Our target is a helix-turn-helix transcriptional regulator from Phaeodactylibacter sp.

Here is the target sequence: MPKTGRLLLKPLAQAKGLKAKDIARHCDVSLTTVKMWYVHTRRPSIGHLIQLSELLDCTIDELFEDSTDKDE

And here is the starting binder, a nanobody, numbered straight along its chain: QVQLVESGGGLVQSGDSLRLSCTASGRTAGIAYNGWYRQAPGKRRELVADIWSSGRINYADSVKGRFTISRDNTKDTVYLQMNSLKPEDTAVYYCNAVYKRLAKLYWGKGTQVTVSS

Folding the sequences together gives this model.
């Protein structure tokens, strides 16, 4: 059974110099919601994943750790 | 534990080229993101170029057409080819990386690039 990896939002945002406020504003969510995404107590909706991928200029797959060694 | 080591910096003249390398050592686990950043004295660190696992590449406007980022996954190495260097490119250049299975941001210690006029 494939495993869904953890969200890489926090390290990717930090790499690009994006603060939690910037993410909250872009996704129109609370700062608390972004922090829950950071610590994996809540997963973004599909709509929010699209917004995050746009903000980070990446694909949705790149937002997640690779837990299955998928065939690229 | 992953360590990133930059190399290829130095003192050059305006118009010269340099190629920076950033090699990961230790156990890496699928690259998600590599970035090159720079920080000049008295300035904030800024993005120069990055490359994603998909092959997507972004450049800062100030370096477009002069700098090229590339990656060799077999060597766990990301490169920054810097052509037509200008004095304003003078900075410490840092690489970073995010790895898919480690879910963590790593930074190199930096390499100095100095461009004299």
């Amino acid at each position: 059974m494939p495993k869904t990896g953890r969200l890489l939002l926090k390290p990717l945002a930090q790499a690009k110099g994006l603060k939690a406020k910037d993410i909250a504003r872009h996704c129109d969510v609370s700062l608390t919601t972004v922090k829950m995404w950071y610590v994996h107590t809540r997963r973004p909706s599909i709509g929010h994943l699209i917004q995050l991928s746009e903000l980070l200029d990446c694909t949705i797959d790149e937002l997640f750790e690779d837990s299955t060694d998928k065939d690229e | 534990q992953v360590q990133l080591v930059e190399s290829g910096g130095g003192l050059v003249q305006s118009g010269d080229s340099l190629r920076l390398s950033c090699t990961a050592s230790g156990r890496t686990a699928g690259i998600a993101y590599n970035g090159w950043y720079r920080q000049a004295p008295g300035k904030r660190r800024e993005l120069v170029a990055d490359i994603w696992s998909s092959g997507r590449i972004n450049y800062a406007d100030s370096v477009k057409g002069r700098f090229t980022i590339s990656r060799d996954n077999t060597k766990d190495t990301v490169y920054l080819q810097m052509n037509s260097l200008k004095p304003e490119d003078t900075a410490v250049y840092y690489c970073n990386a995010v790895y898919k299975r480690l879910a963590k941001l790593y930074w190199g210690k930096g390499t100095q690039v100095t461009v004299s006029s």

Every structure and effect I describe comes from computational prediction, and none has been confirmed by experiment.

We begin with D50T, in the binder's CDR2, a mutant predicted to bind less tightly than the starting design. D50 forms a salt bridge with the target's K16, whereas threonine, which has no charge, finds no lasting partner. Losing that charge pair is the likely cost, and we keep the aspartate.

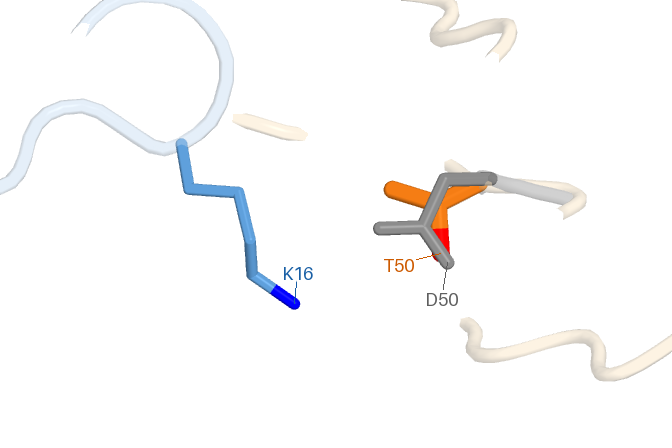
D50T beside target K16, with the old side chain in gray, the new one in orange and the target in blue. Each close-up shows one of several predicted models, with close polar atoms joined by dashes; the text goes by what most predictions agree on, which may be fewer bonds.

With L105S, in CDR3, the modelled binder holds the target about as firmly as before. Leucine lies against P11, Q14 and A15 on a target helix. The small serine reaches only A15, but the binder's N96 and W107 now settle against that alanine too, which may offset the loss. Leucine stays.

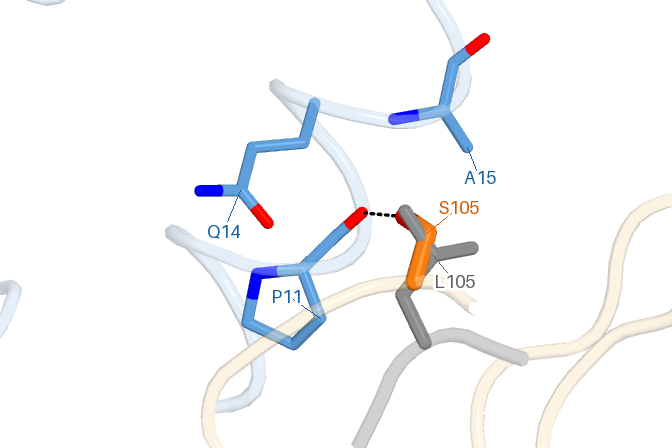
L105S with target residues P11, Q14 and A15.

K100Y, also in CDR3, leaves predicted binding much as it is. Lysine rests against the target's acidic E65 and D66, and tyrosine keeps both while adding L8 and D69. Perhaps the ring's wider reach only makes up for giving away a positive charge among acidic neighbors. We don't carry it forward.

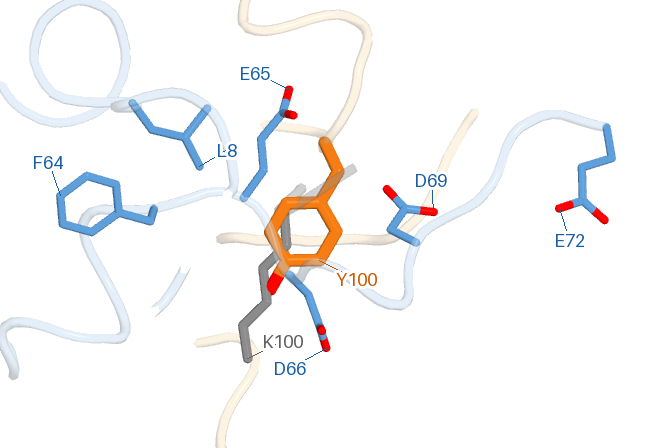
K100Y among target residues including L8, E65, D66 and D69.

The V98R mutant is predicted to be a far weaker binder than the starting design. This CDR3 valine sits against the target's P11 and L12, a small hydrophobic side chain on a hydrophobic patch. With arginine, the binder can't be placed reliably, so we have no new contacts to read. A long, charged side chain probably doesn't fit there, and valine remains.

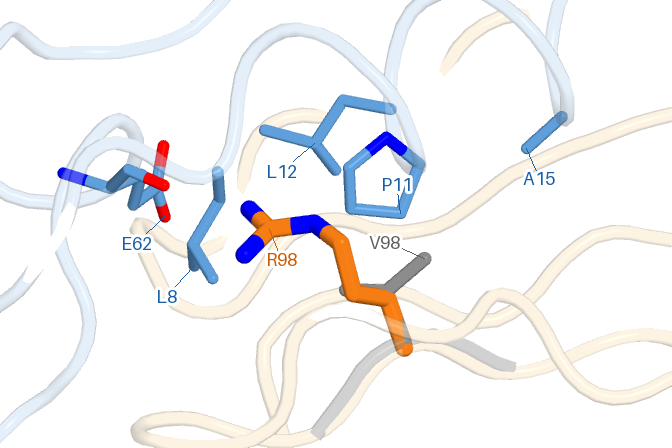
V98R laid onto the earlier design's pose, near target L8, P11, L12, A15 and E62.

R101Y appears to have no real effect on computed binding. The CDR3 arginine only grazes the target's E65, D66 and D69, and tyrosine likewise just brushes R6 and E65. Neither side chain seems to contribute much, so we leave the arginine in place.

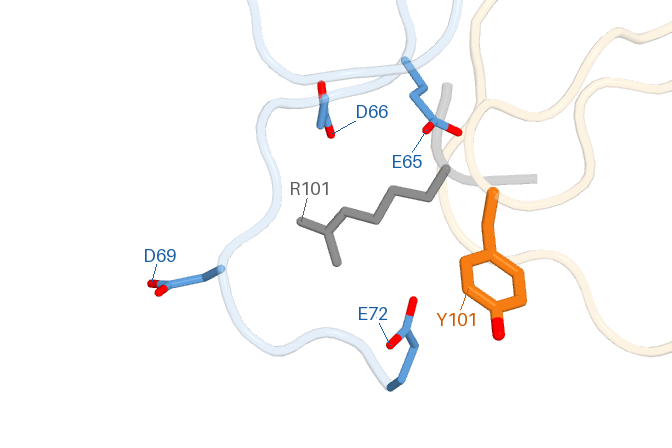
R101Y with target residues E65, D66, D69 and E72.

For S53Y, back in CDR2, predicted engagement of the target is comparable to that of the starting design. Serine hardly reaches the target's E62, and tyrosine, for all its size, makes only glancing contact with E62 and D66. The ring apparently finds nowhere to settle, and we keep serine.

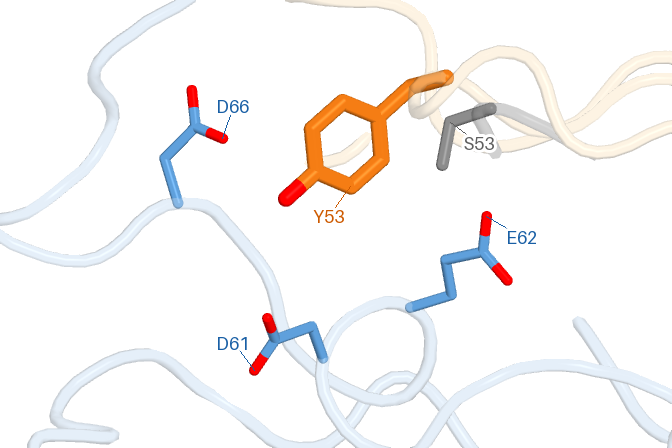
S53Y near target residues D61, E62 and D66.

Next door is W52F, and this mutant is predicted to bind more tightly than the starting design. Tryptophan lies against the target's L12, C58 and E62, and phenylalanine retains the latter two. Meanwhile the binder's R56 comes against target C58, and the binder's N58 gains a hydrogen bond to the backbone of target D57. The smaller ring may let the surrounding loop sit closer. We carry W52F forward as the best design so far.

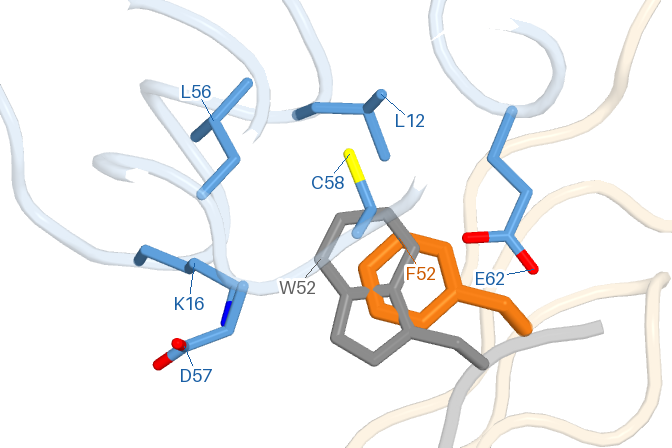
W52F with target residues L12, K16, L56, D57, C58 and E62.

With F52A, the binder is expected to hold the target far less firmly. The ring that met the target's C58 and E62 is cut back to a methyl group, and no dependable binding arrangement emerges. Alanine presumably leaves too much space unfilled, so phenylalanine stays.

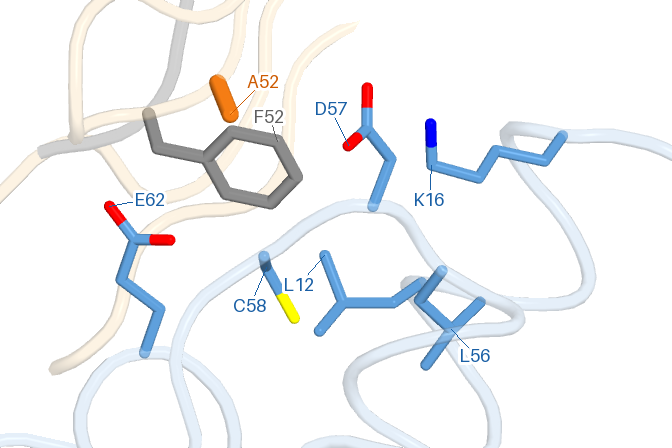
F52A facing the target around L12, C58 and E62.

N96R, in CDR3, sharply weakens predicted binding. Asparagine only skims the target's A15, yet with arginine the binder's position on the target becomes uncertain. So faint a contact doesn't explain the loss by itself, though there may be no room for a large, charged replacement. We keep asparagine.

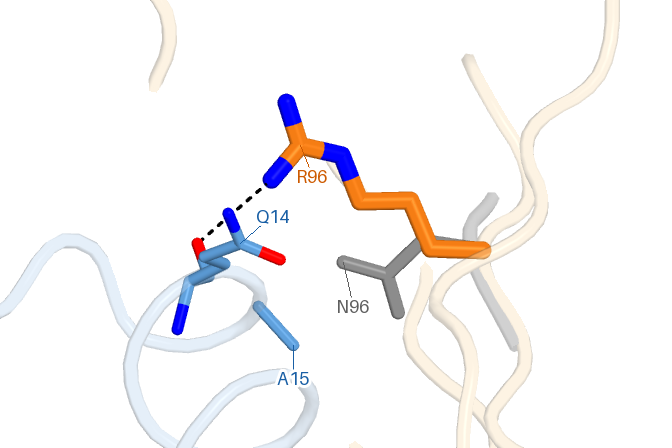
N96R beside target residues Q14 and A15.

The F52I mutant is, by prediction, a much weaker binder than the best design so far. Phenylalanine's contacts with target C58 and E62 give way to a complex too uncertain to interpret. Isoleucine is hydrophobic too, but it branches near the backbone and has no flat face, which suggests that shape matters here. We set it aside.

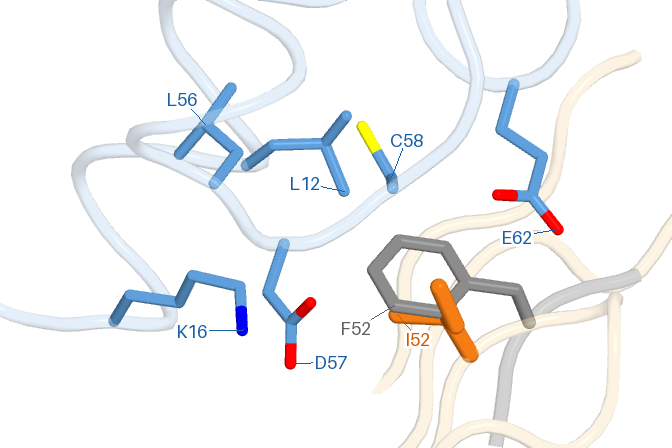
F52I with nearby target residues, including L12, C58 and E62.

F52L appears to impair computed binding severely. Leucine branches farther out than isoleucine, but again we get no trustworthy placement to compare with phenylalanine's fit against target C58 and E62. Since tryptophan is tolerated and the aliphatic side chains fare so badly, I infer a preference for an aromatic ring. F52 remains.

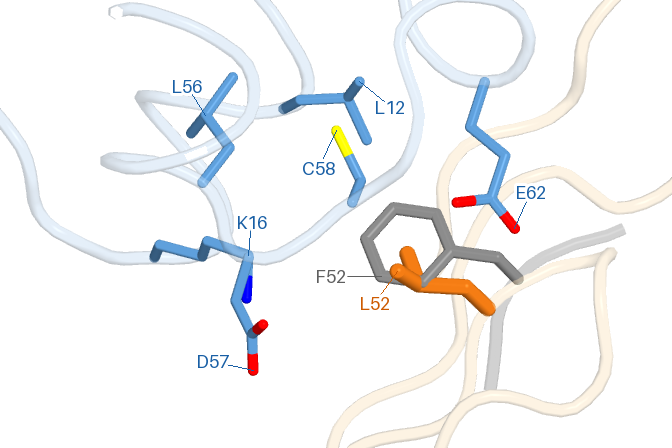
F52L shown against target L12, K16, L56, D57, C58 and E62.

For D50G, modelled engagement is reduced relative to the best design so far. Glycine gives up the salt bridge to target K16 and makes no stable contact itself. The binder's Y37, S54 and N96 gain hydrogen bonds to the target's G17, E62 and A15, respectively, while binder N58 loses its bond to target D57. Those gains evidently fall short. As with threonine, the missing charge is the likely cause, and we retain D50.

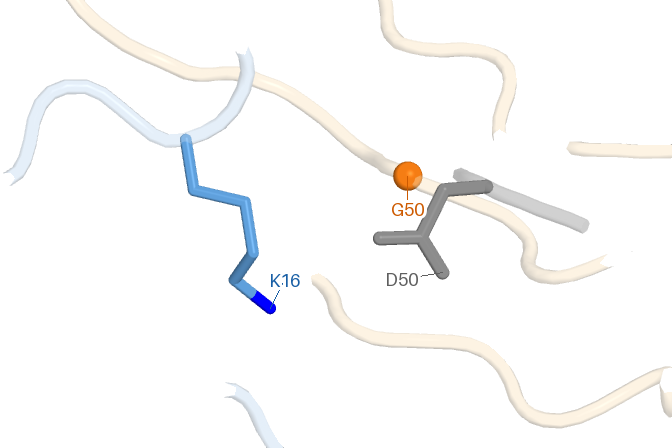
D50G next to the target's K16.

Now take A103Q, in CDR3, which is predicted to bind more tightly than the best design so far. Alanine scarcely reaches the target's L8 and P11. Glutamine lies along target R6 and hydrogen-bonds to H40, E65 and the backbone of L7, although the binder's L105 slips off target P11. An amide can both donate and accept hydrogen bonds, which plausibly suits these polar target loops. A103Q joins W52F.

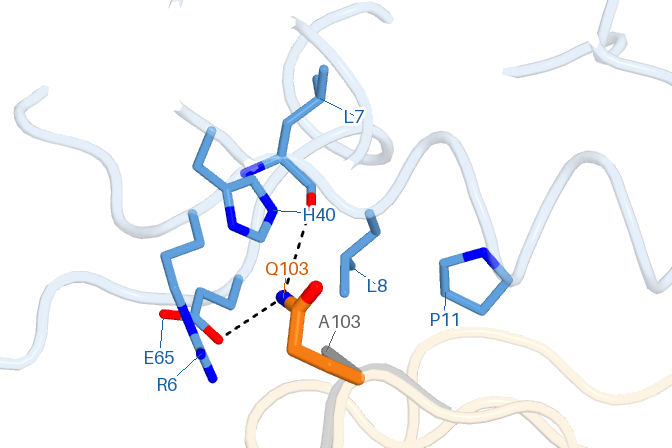
A103Q among target residues R6, L7, L8, P11, H40 and E65.

With L105I, the modelled binder holds the target less firmly. Both side chains rest on the target's Q14 and A15, so the contacts don't explain the drop. Serine was tolerated here in the starting design, so the trouble may be isoleucine's branching near the backbone, but that is a guess. We stay with leucine.

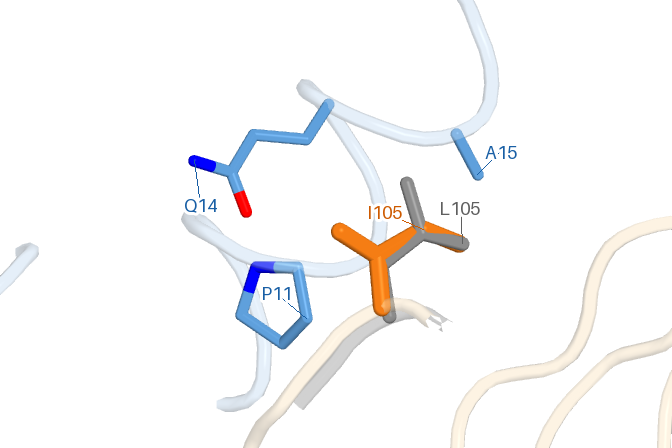
L105I alongside target P11, Q14 and A15.

N34M, in CDR1, strengthens predicted binding. Neither asparagine nor methionine keeps any contact with the target, and the changes turn up elsewhere. The binder's S53 gains a hydrogen bond to target D69 and a backbone-to-backbone bond with target K70. Binder N96 bonds to the backbone of target A15, while binder K100 loses a salt bridge to target D66. Methionine may act indirectly, altering the nanobody's own packing and so the set of its loops. We keep it alongside W52F and A103Q.

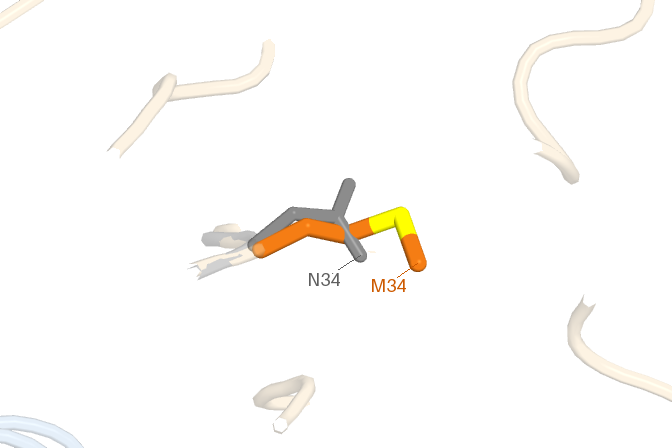
N34M, with no target residue close enough to be drawn.

The Q103H mutant is expected to be a weaker binder than the best design so far. In that design, glutamine lies against target R6 and hydrogen-bonds to E65. Histidine touches R6, L8 and E65 but lacks the hydrogen bond. Its stiffer ring probably can't put a polar atom where the flexible amide does, and glutamine stays.

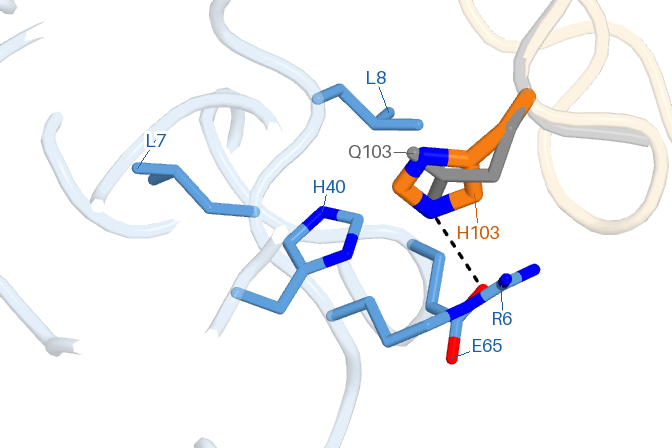
Q103H with target residues R6, L7, L8, H40 and E65.

F52L, now tried with M34 and Q103 in place, appears to impair predicted binding greatly. This time we can read the contacts. Phenylalanine here meets the target's L12, C58 and E62, whereas leucine loses L12, and binder S53 comes to rest against target D69. That modest shift doesn't fully explain so large a drop, but the result again points to the ring, which we keep.

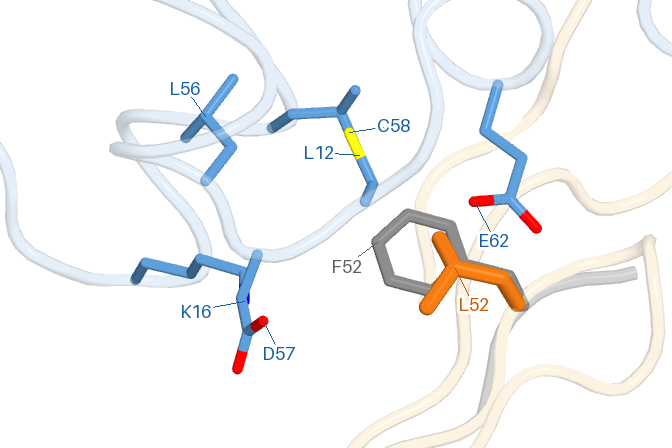
F52L and its target neighbors, including L12, C58 and E62.

For Q103A, computed engagement is far below that of the best design so far. Going back to alanine gives up the packing against target R6 and the hydrogen bond to E65, leaving only faint contacts. Over in CDR2, the binder's F52 picks up target K16, but S53 loses its bonds to target D69 and K70, and R56 no longer lies against target E62. Glutamine may therefore help steady the interface well beyond its own loop, and we retain it.

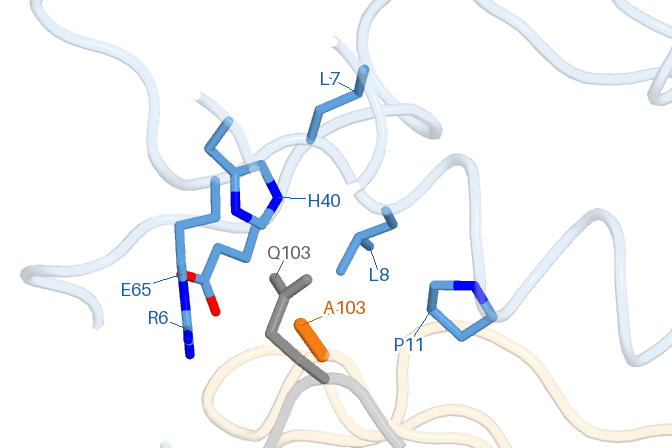
Q103A near target R6, L7, L8, P11, H40 and E65.

The N96Q mutant is predicted to bind less tightly than the best design so far. Asparagine now hydrogen-bonds to the backbone of target A15. Glutamine merely leans on that residue, and the binder's Y37 loses its contact with target K16. The same amide on a chain one carbon longer seems to overshoot, which fits the crowding we suspected with arginine. N96 stays.

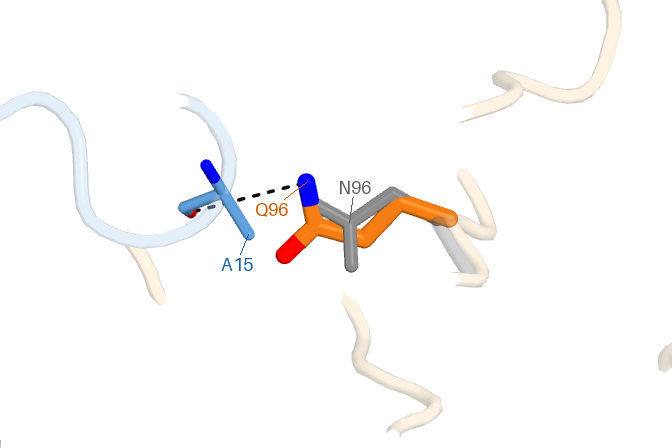
N96Q beside the target's A15.

The best design overall therefore carries three swaps, N34M, W52F and A103Q. It is predicted to bind far better than the starting nanobody, and its interface is modelled with confidence.

Here is its sequence: QVQLVESGGGLVQSGDSLRLSCTASGRTAGIAYMGWYRQAPGKRRELVADIFSSGRINYADSVKGRFTISRDNTKDTVYLQMNSLKPEDTAVYYCNAVYKRLQKLYWGKGTQVTVSS

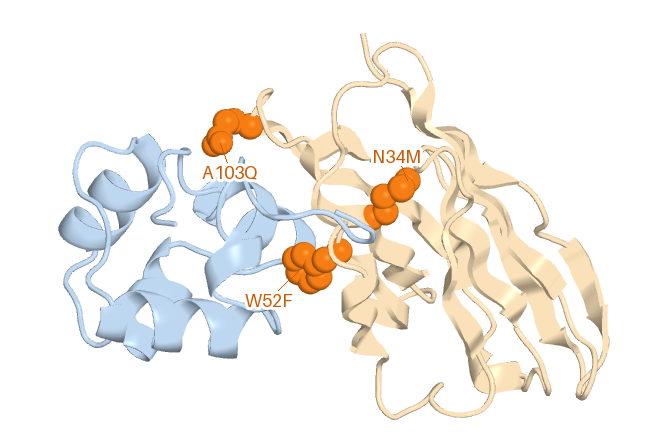
The whole final complex, with the target in pale blue, the binder in pale orange and the side chains that differ from the start as orange spheres.

So what does this target want from a binder? Along the target helix that holds P11 to K16, the predictions favor compact hydrophobic packing with well-placed polar groups. That means the binder's V98 against target P11 and L12, an acidic D50 to pair with target K16, and the short amide of N96 to bond with the backbone of target A15. The binder's Y33 and Y37 also line this helix, though neither was varied, and L105 rests on it too.

At binder position 52, the predictions favor an aromatic ring, with phenylalanine ahead of tryptophan, while nearby S54, R56 and N58 make polar contacts with the target's E62 and D57. At binder position 103 they favor glutamine, long and flexible enough to reach target R6 and E65. At position 34 they favor methionine over asparagine, apparently for its influence on other residues.

They argue against arginine at binder positions 96 and 98, aliphatic side chains at 52, losing the charge at 50, and alanine or histidine at 103. Tyrosine at 53, 100 or 101 brings no predicted gain. And even swaps as conservative as N96Q and L105I lower modelled binding, so attend to a side chain's length and shape as closely as to its chemical class.